A nanobody against a phospholipid transport system transporter-binding protein

The target is the phospholipid transport system transporter-binding protein from Oceanospirillaceae.

Target sequence: MSAPSLSVDKTGDIQVAGDLTLHTVASLIKPGHEAIAQAQGQVVVDLAAVSRFSSAGVALILNWLRAAETRKVSLMIKNPPADLPAIIEVCDLDAVFEPVLSGSDLPE

Starting nanobody, numbered sequentially rather than by an antibody scheme: QVQLQESGGGLVQPGGSLRLSCAASGTTISDRAMGWYRQAPGKERELVASILSSGSPYYAESVEGRFTISRDNVKNTLYLQMNSLKPEDTAMYYCRDFRSDSWGQGTQVTVSS

Computed backbone of the complex, before any changes:
């Protein structure tokens, strides 16, 4: 089990690493909210370095989506873990995640 | 019970094209989220492309602009059109139905100069 981590790069994008499981995701809630609070209109969450991904990771992303909506920030996902599409389908979250997953790059 | 059968793989030179097919039985695929995955020797299986129930596609950065996922509802078949193939695209390719968590047997794509 890899401890999860979150960092914010120079563009303000969120870099997530490690295991996103029931036992690990709580430590990322607050740092994610802080990054979203400092975003200017849009934030990209990059999941390329995530080692394990579960429905807890989906719950974390939903938590961050709510925070972003409250602040009128657009949240996008880059490099989703291999199982993310299957989890969102089984949980009937396709409509929630469709705008989040469109496009791997966000030109503005 | 959903069954998936991939075909269309083969040996191709760099810059070439292949179209992979995934024939489905046990369900109609017209409204199903499905995906293509690949696994190169010594690497973890990775998502290549997916199509959501709405029909919206997603592509991994490594294949964006070169690969196209599509469905043929009449033939109940998922496709992956692969253009401008590179040696790093060499892998076993699998289709997956997300709802049933069903996988095909895989089809080998080898891109070699």

All structures and binding effects here are computed predictions that await experimental testing.

1. The first variant carries S53Y in the binder's CDR2 loop, and the modelled interface deteriorates sharply from that of the starting design. Ser53 forms a hydrogen bond with target Asp94, whereas the tyrosine variant cannot be placed reliably. The long aromatic side chain may not fit here. The starting design remains the incumbent, the best so far, on which each new mutation is made.

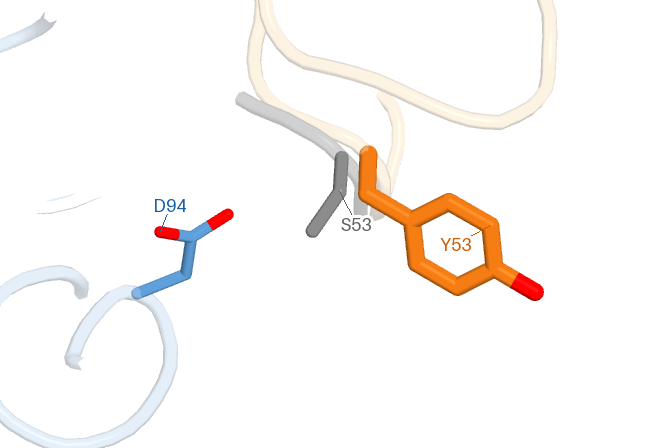
S53Y near target Asp94, overlaid on the incumbent's pose, with the old side chain gray, the new one orange and the target blue. Only one of the repeated predictions is pictured each time, with dashes for its possible hydrogen bonds; the text goes by what most predictions agree on, which may be fewer bonds.

2. With R99G in CDR3, the modelled interface deteriorates. Arg99 rests against target Glu89, hydrogen-bonds to its backbone and forms a salt bridge with target Asp92. Glycine offers these acidic residues neither reach nor charge, which may explain why its binding mode is uncertain.

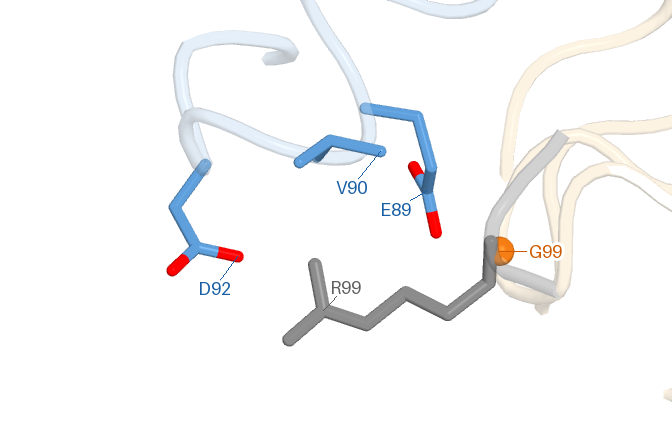
R99G with target Glu89, Val90 and Asp92, in the incumbent's pose.

3. A33T in CDR1 makes the modelled interface deteriorate severely. The alanine methyl lies against target Glu89, and no dependable arrangement emerges with threonine. Its branched side chain may crowd a tight space.

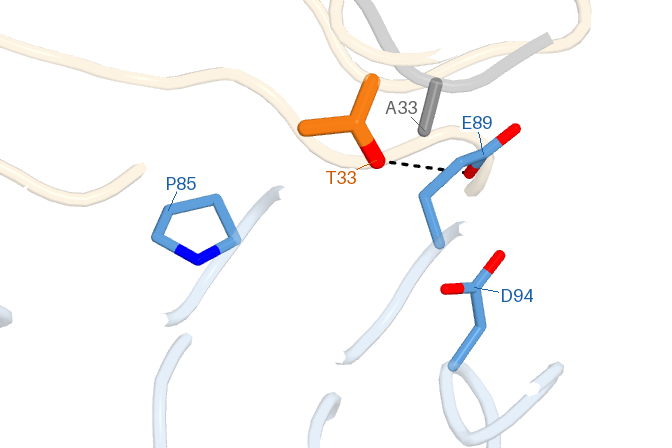
A33T among target Pro85, Glu89 and Asp94.

4. Y59F in CDR2 leaves the modelled interface essentially unchanged. Neither ring keeps a consistent contact with the target, so the hydroxyl appears unimportant to recognition. The incumbent retains Tyr59.

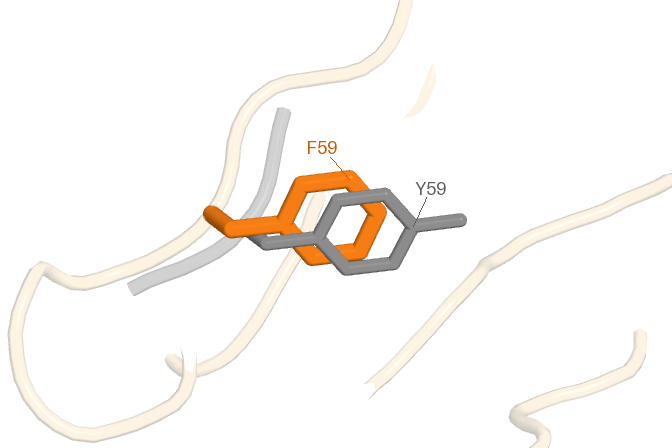
Y59F, with no target residue near enough to draw.

5. Under A33Y, the modelled interface deteriorates greatly. Alanine's contact with target Glu89 gives way to a poorly defined complex. Together with the threonine result, this suggests little room for growth at position 33.

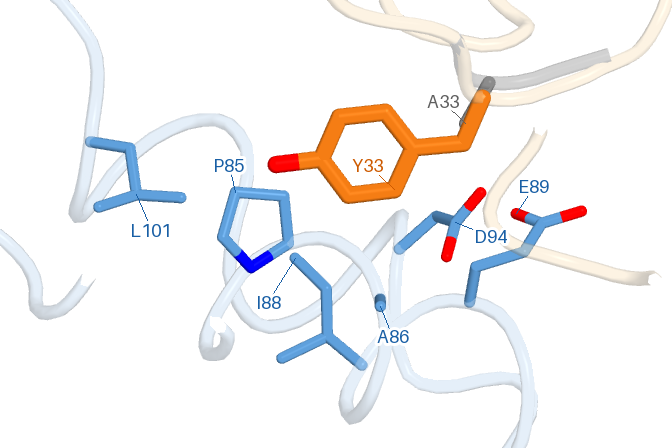
A33Y in the incumbent's pose, near target Pro85, Ile88, Glu89 and Asp94.

6. S56D changes CDR2, and the modelled interface deteriorates steeply. Ser56 sits against target Glu98 and hydrogen-bonds to it. Aspartate would replace a hydrogen-bond donor with a negative charge facing another, a plausible reason why the variant finds no settled position.

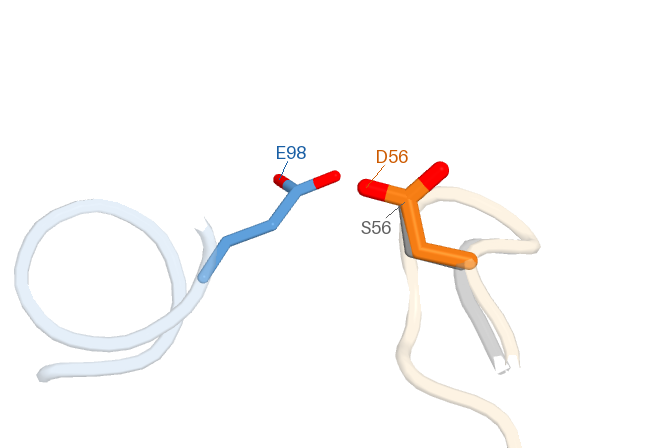
S56D beside target Glu98, in the incumbent's pose.

7. With L52M in CDR2, the modelled interface improves. Leu52 touches target Glu98, and methionine keeps that contact while also reaching target Phe97. Its longer, flexible side chain probably covers this helical surface more fully. The variant becomes the incumbent.

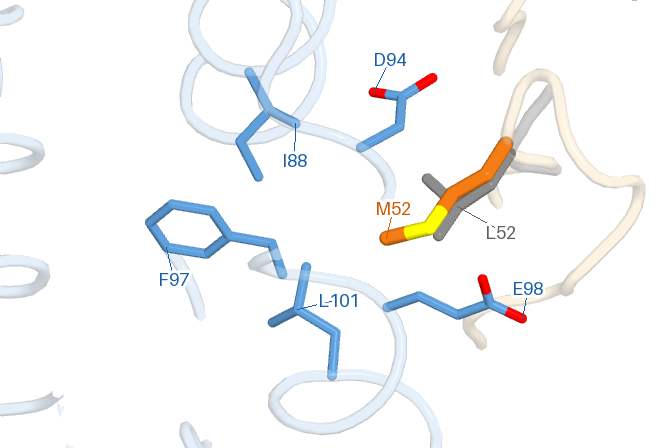
L52M among target Ile88, Asp94, Phe97, Glu98 and Leu101.

8. The CDR3 mutation R96H causes the modelled interface to deteriorate sharply. Arg96 forms a salt bridge with target Asp83, while the histidine variant has no trustworthy placement. Shorter and mostly neutral, histidine is unlikely to sustain that pairing.

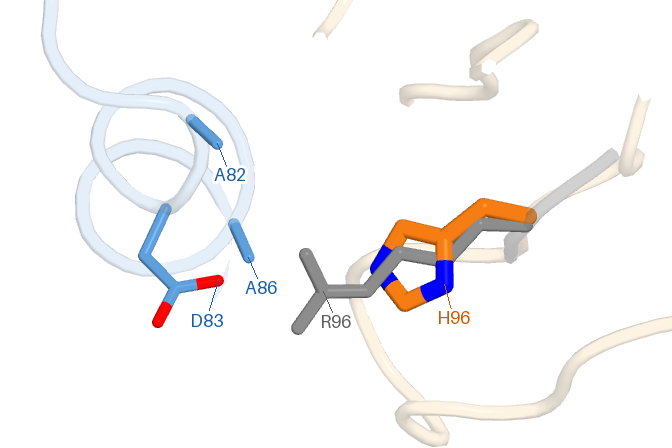
R96H with target Ala82, Asp83 and Ala86, in the incumbent's pose.

9. The modelled interface deteriorates with R99N. In the incumbent, Arg99 forms salt bridges with target Glu89 and Asp92. The variant sits differently, with Asn99 against target Val90, perhaps because a short, neutral amide cannot hold the acidic site.

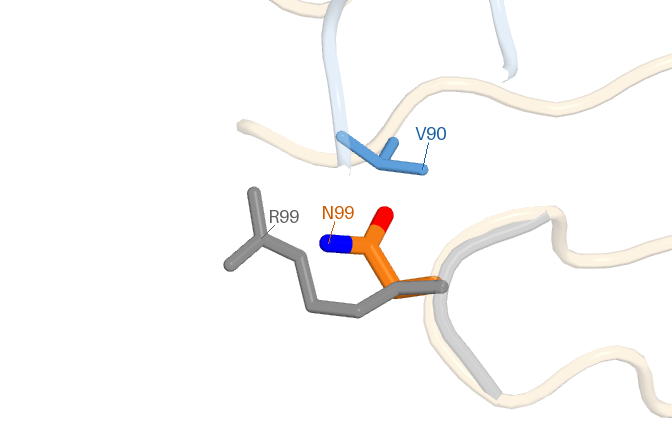
R99N near target Val90, with the incumbent overlaid on the variant's pose.

10. S56T adds a methyl group, and the modelled interface deteriorates severely. Threonine retains a hydroxyl like the one serine offers target Glu98, yet the complex becomes uncertain. The branch may clash or turn the hydroxyl away, suggesting that shape matters here as well as chemistry.

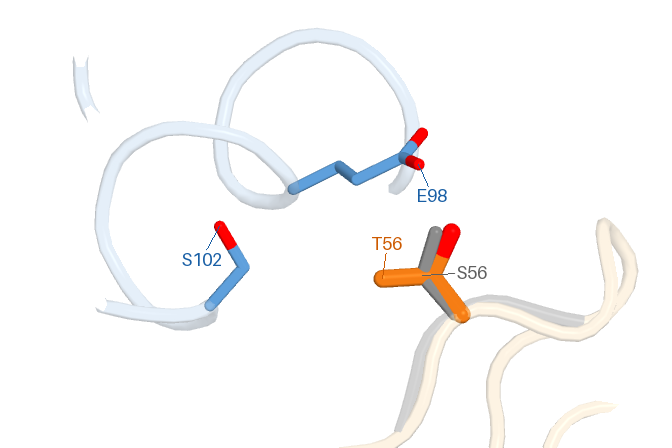
S56T with target Glu98 and Ser102, in the incumbent's pose.

11. S50G removes a CDR2 side chain, and the modelled interface improves greatly. Ser50's contact with target Pro85 disappears, as does that of binder Ala33 with target Glu89. In exchange, binder Leu47 reaches target Pro80, Met52 reaches target Asp94, and the backbone of binder Pro57 hydrogen-bonds to target Ser102. Glycine itself makes no lasting contact, so it probably helps by letting its neighbours settle closer. This variant, which also carries L52M, is the new incumbent.

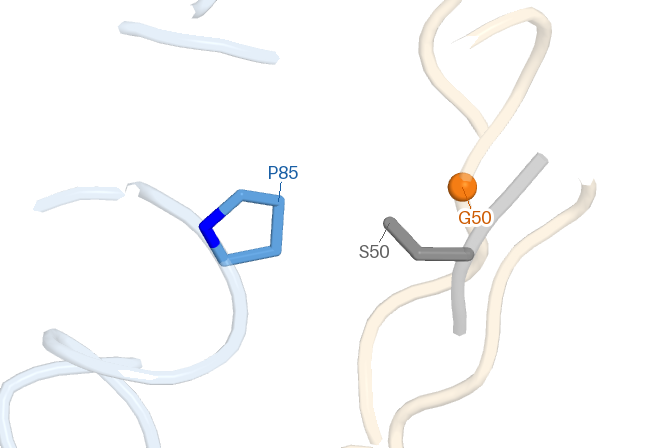
S50G beside target Pro85.

12. With Y58K in CDR2, the modelled interface deteriorates drastically. Tyr58 lies across target Pro80, Pro85 and Leu101, but the lysine variant lacks a clear binding mode. Proline rings pack well against aromatic faces, and a flexible, charged chain is probably a poor substitute on this nonpolar patch.

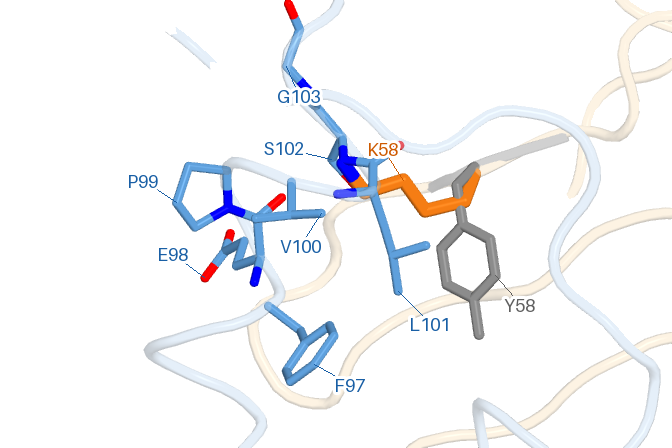
Y58K in the incumbent's pose, alongside target residues Phe97 to Gly103.

13. The modelled interface holds about level under S53L. Ser53 now only grazes target Asp94, whereas leucine packs against it. The added contact brings no evident benefit, and the incumbent keeps serine.

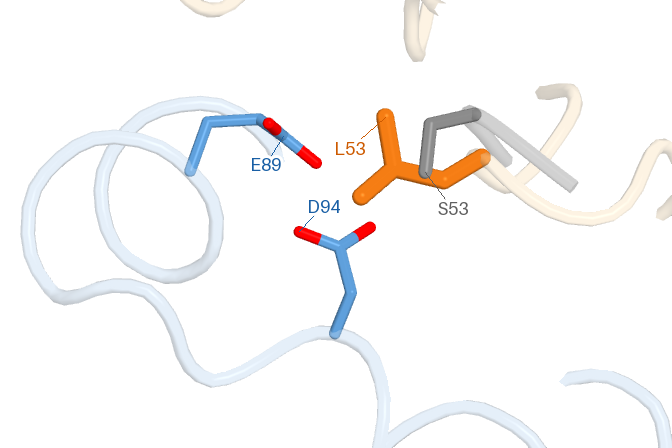
S53L with target Glu89 and Asp94.

14. M52F introduces an aromatic ring, and the modelled interface improves. Met52 in the incumbent contacts target Asp94 and Glu98, and phenylalanine extends this to target Phe97 and Leu101. A broad, rigid ring seems well suited to covering the nonpolar surface beside the acidic side chains. Phe52 is carried forward with Gly50.

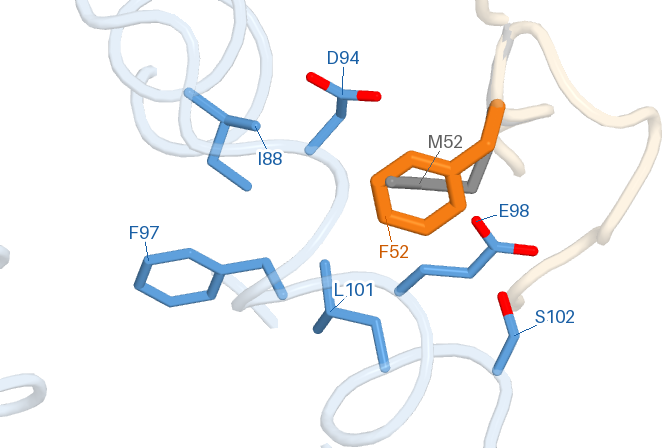
M52F among target Ile88, Asp94, Phe97, Glu98 and Leu101.

15. R99L makes little difference to the modelled interface. Arg99 by now simply rests on target Glu89, and leucine does likewise, while binder Ala33 regains its contact with that residue. Bulk may therefore matter more than charge here, although glycine and asparagine were tried in earlier backgrounds. Arg99 stays.

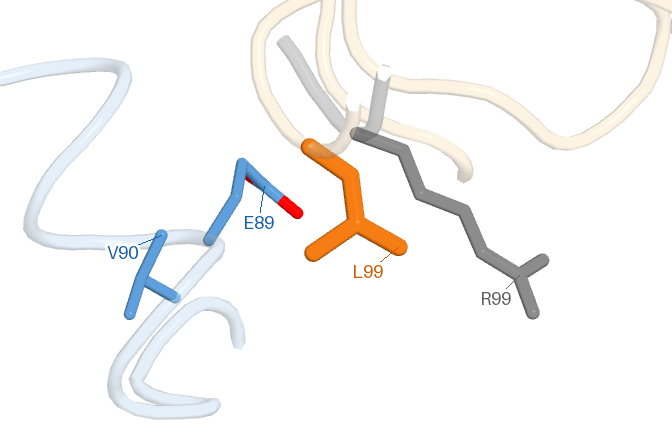
R99L near target Glu89 and Val90.

16. F52D introduces a carboxylate, and the modelled interface deteriorates sharply. The ring's contacts with target Asp94, Phe97, Glu98 and Leu101 vanish, and the binder shifts so that Asp52 meets the target's Ser54. Lost nonpolar packing and repulsion from the acidic residues probably both contribute.

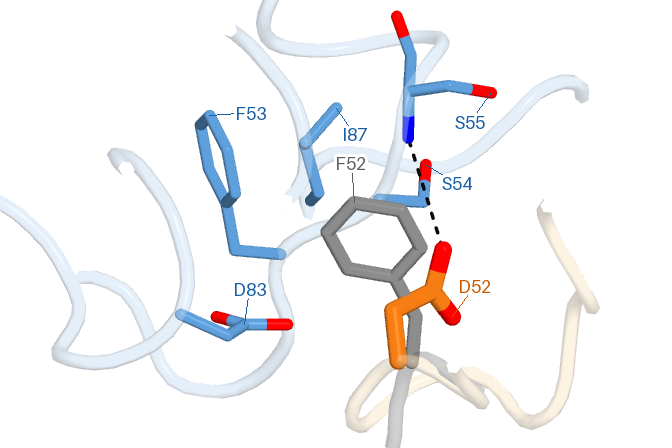
F52D near target Phe53, Ser54, Ser55, Asp83 and Ile87, with the incumbent overlaid on the variant's pose.

17. For F52Q, the modelled interface deteriorates heavily. The packing around target Phe97 and Leu101 is replaced by no convincing arrangement. Since glutamine is neutral, avoiding negative charge is apparently not enough, and the site seems to need a hydrophobic side chain.

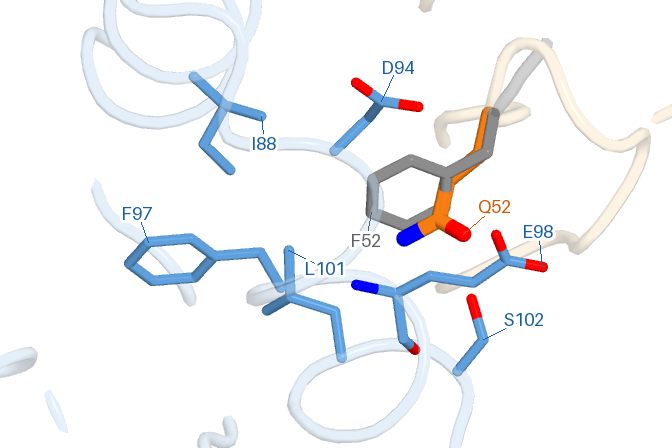
F52Q in the incumbent's pose, with target Asp94, Phe97, Glu98 and Leu101.

18. Y58H shrinks the ring, and the modelled interface deteriorates. Tyr58 now touches target Pro85 and Leu101, while histidine keeps only Leu101. Binder Glu61 also loses its packing against target Lys78 and its backbone hydrogen bond to target Asn79. A salt bridge gained between binder Arg96 and target Asp83 apparently cannot offset these losses.

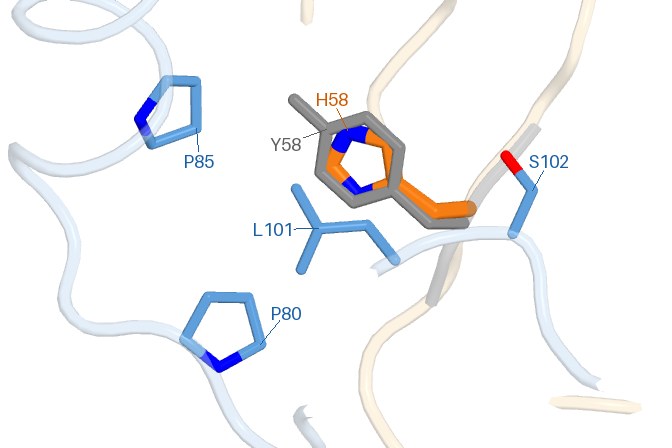
Y58H with target Pro80, Pro85, Leu101 and Ser102.

19. With the larger ring of Y58W, the modelled interface deteriorates. Tryptophan keeps tyrosine's contacts with target Pro85 and Leu101 and adds Pro80, while binder Phe52 gains target Ile88. These contacts do not explain the decline, and the incumbent keeps Tyr58.

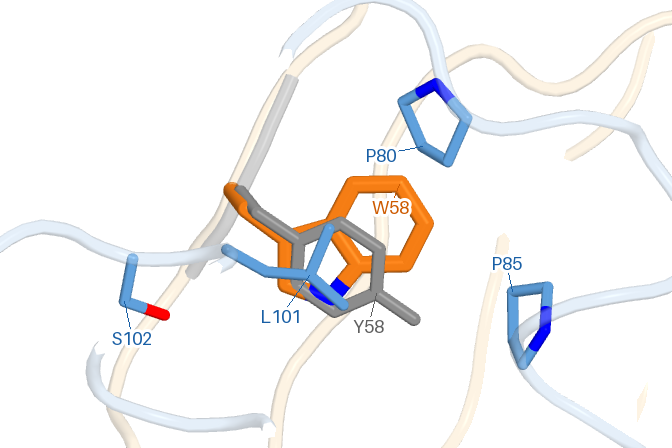
Y58W with target Pro80, Pro85, Leu101 and Ser102.

The best design overall is variant 14, which carries S50G and L52F, the latter reached through methionine. Its modelled interface improves greatly on the starting one and is predicted with confidence.

Final sequence: QVQLQESGGGLVQPGGSLRLSCAASGTTISDRAMGWYRQAPGKERELVAGIFSSGSPYYAESVEGRFTISRDNVKNTLYLQMNSLKPEDTAMYYCRDFRSDSWGQGTQVTVSS

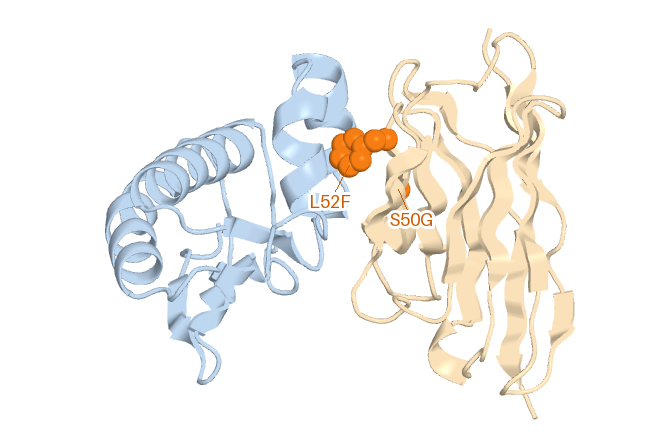
The final complex, with the target pale blue, the binder pale orange and the S50G and L52F sites as orange spheres.

Against this target, the predictions favor an interface centred on the binder's CDR2. Position 52 calls for a hydrophobic side chain against target Asp94, Phe97, Glu98 and Leu101, with phenylalanine the best of those tried. Glycine is preferred to serine at 50, apparently to make room. Serine at 56 hydrogen-bonds to target Glu98, and tyrosine at 58 suits target Pro85 and Leu101 better than histidine or tryptophan does.

Around this centre, binder Tyr37 meets target Ala82, Leu47 meets target Pro80 and Pro85, Ser54 meets target Glu98, Glu61 meets target Lys78 and Asn79, and Phe98 meets target Pro85, Ala86 and Glu89. None of these binder positions is varied, so their preferences remain untested. In CDR3, arginine is favored over histidine at 96, although its salt bridge is absent from the final model, and either arginine or leucine serves at 99.

The predictions argue against enlarging the binder's Ala33, placing aspartate or glutamine at 52, tyrosine at 53, an acidic or branched residue at 56 or lysine at 58, and shortening position 99 to glycine or asparagine.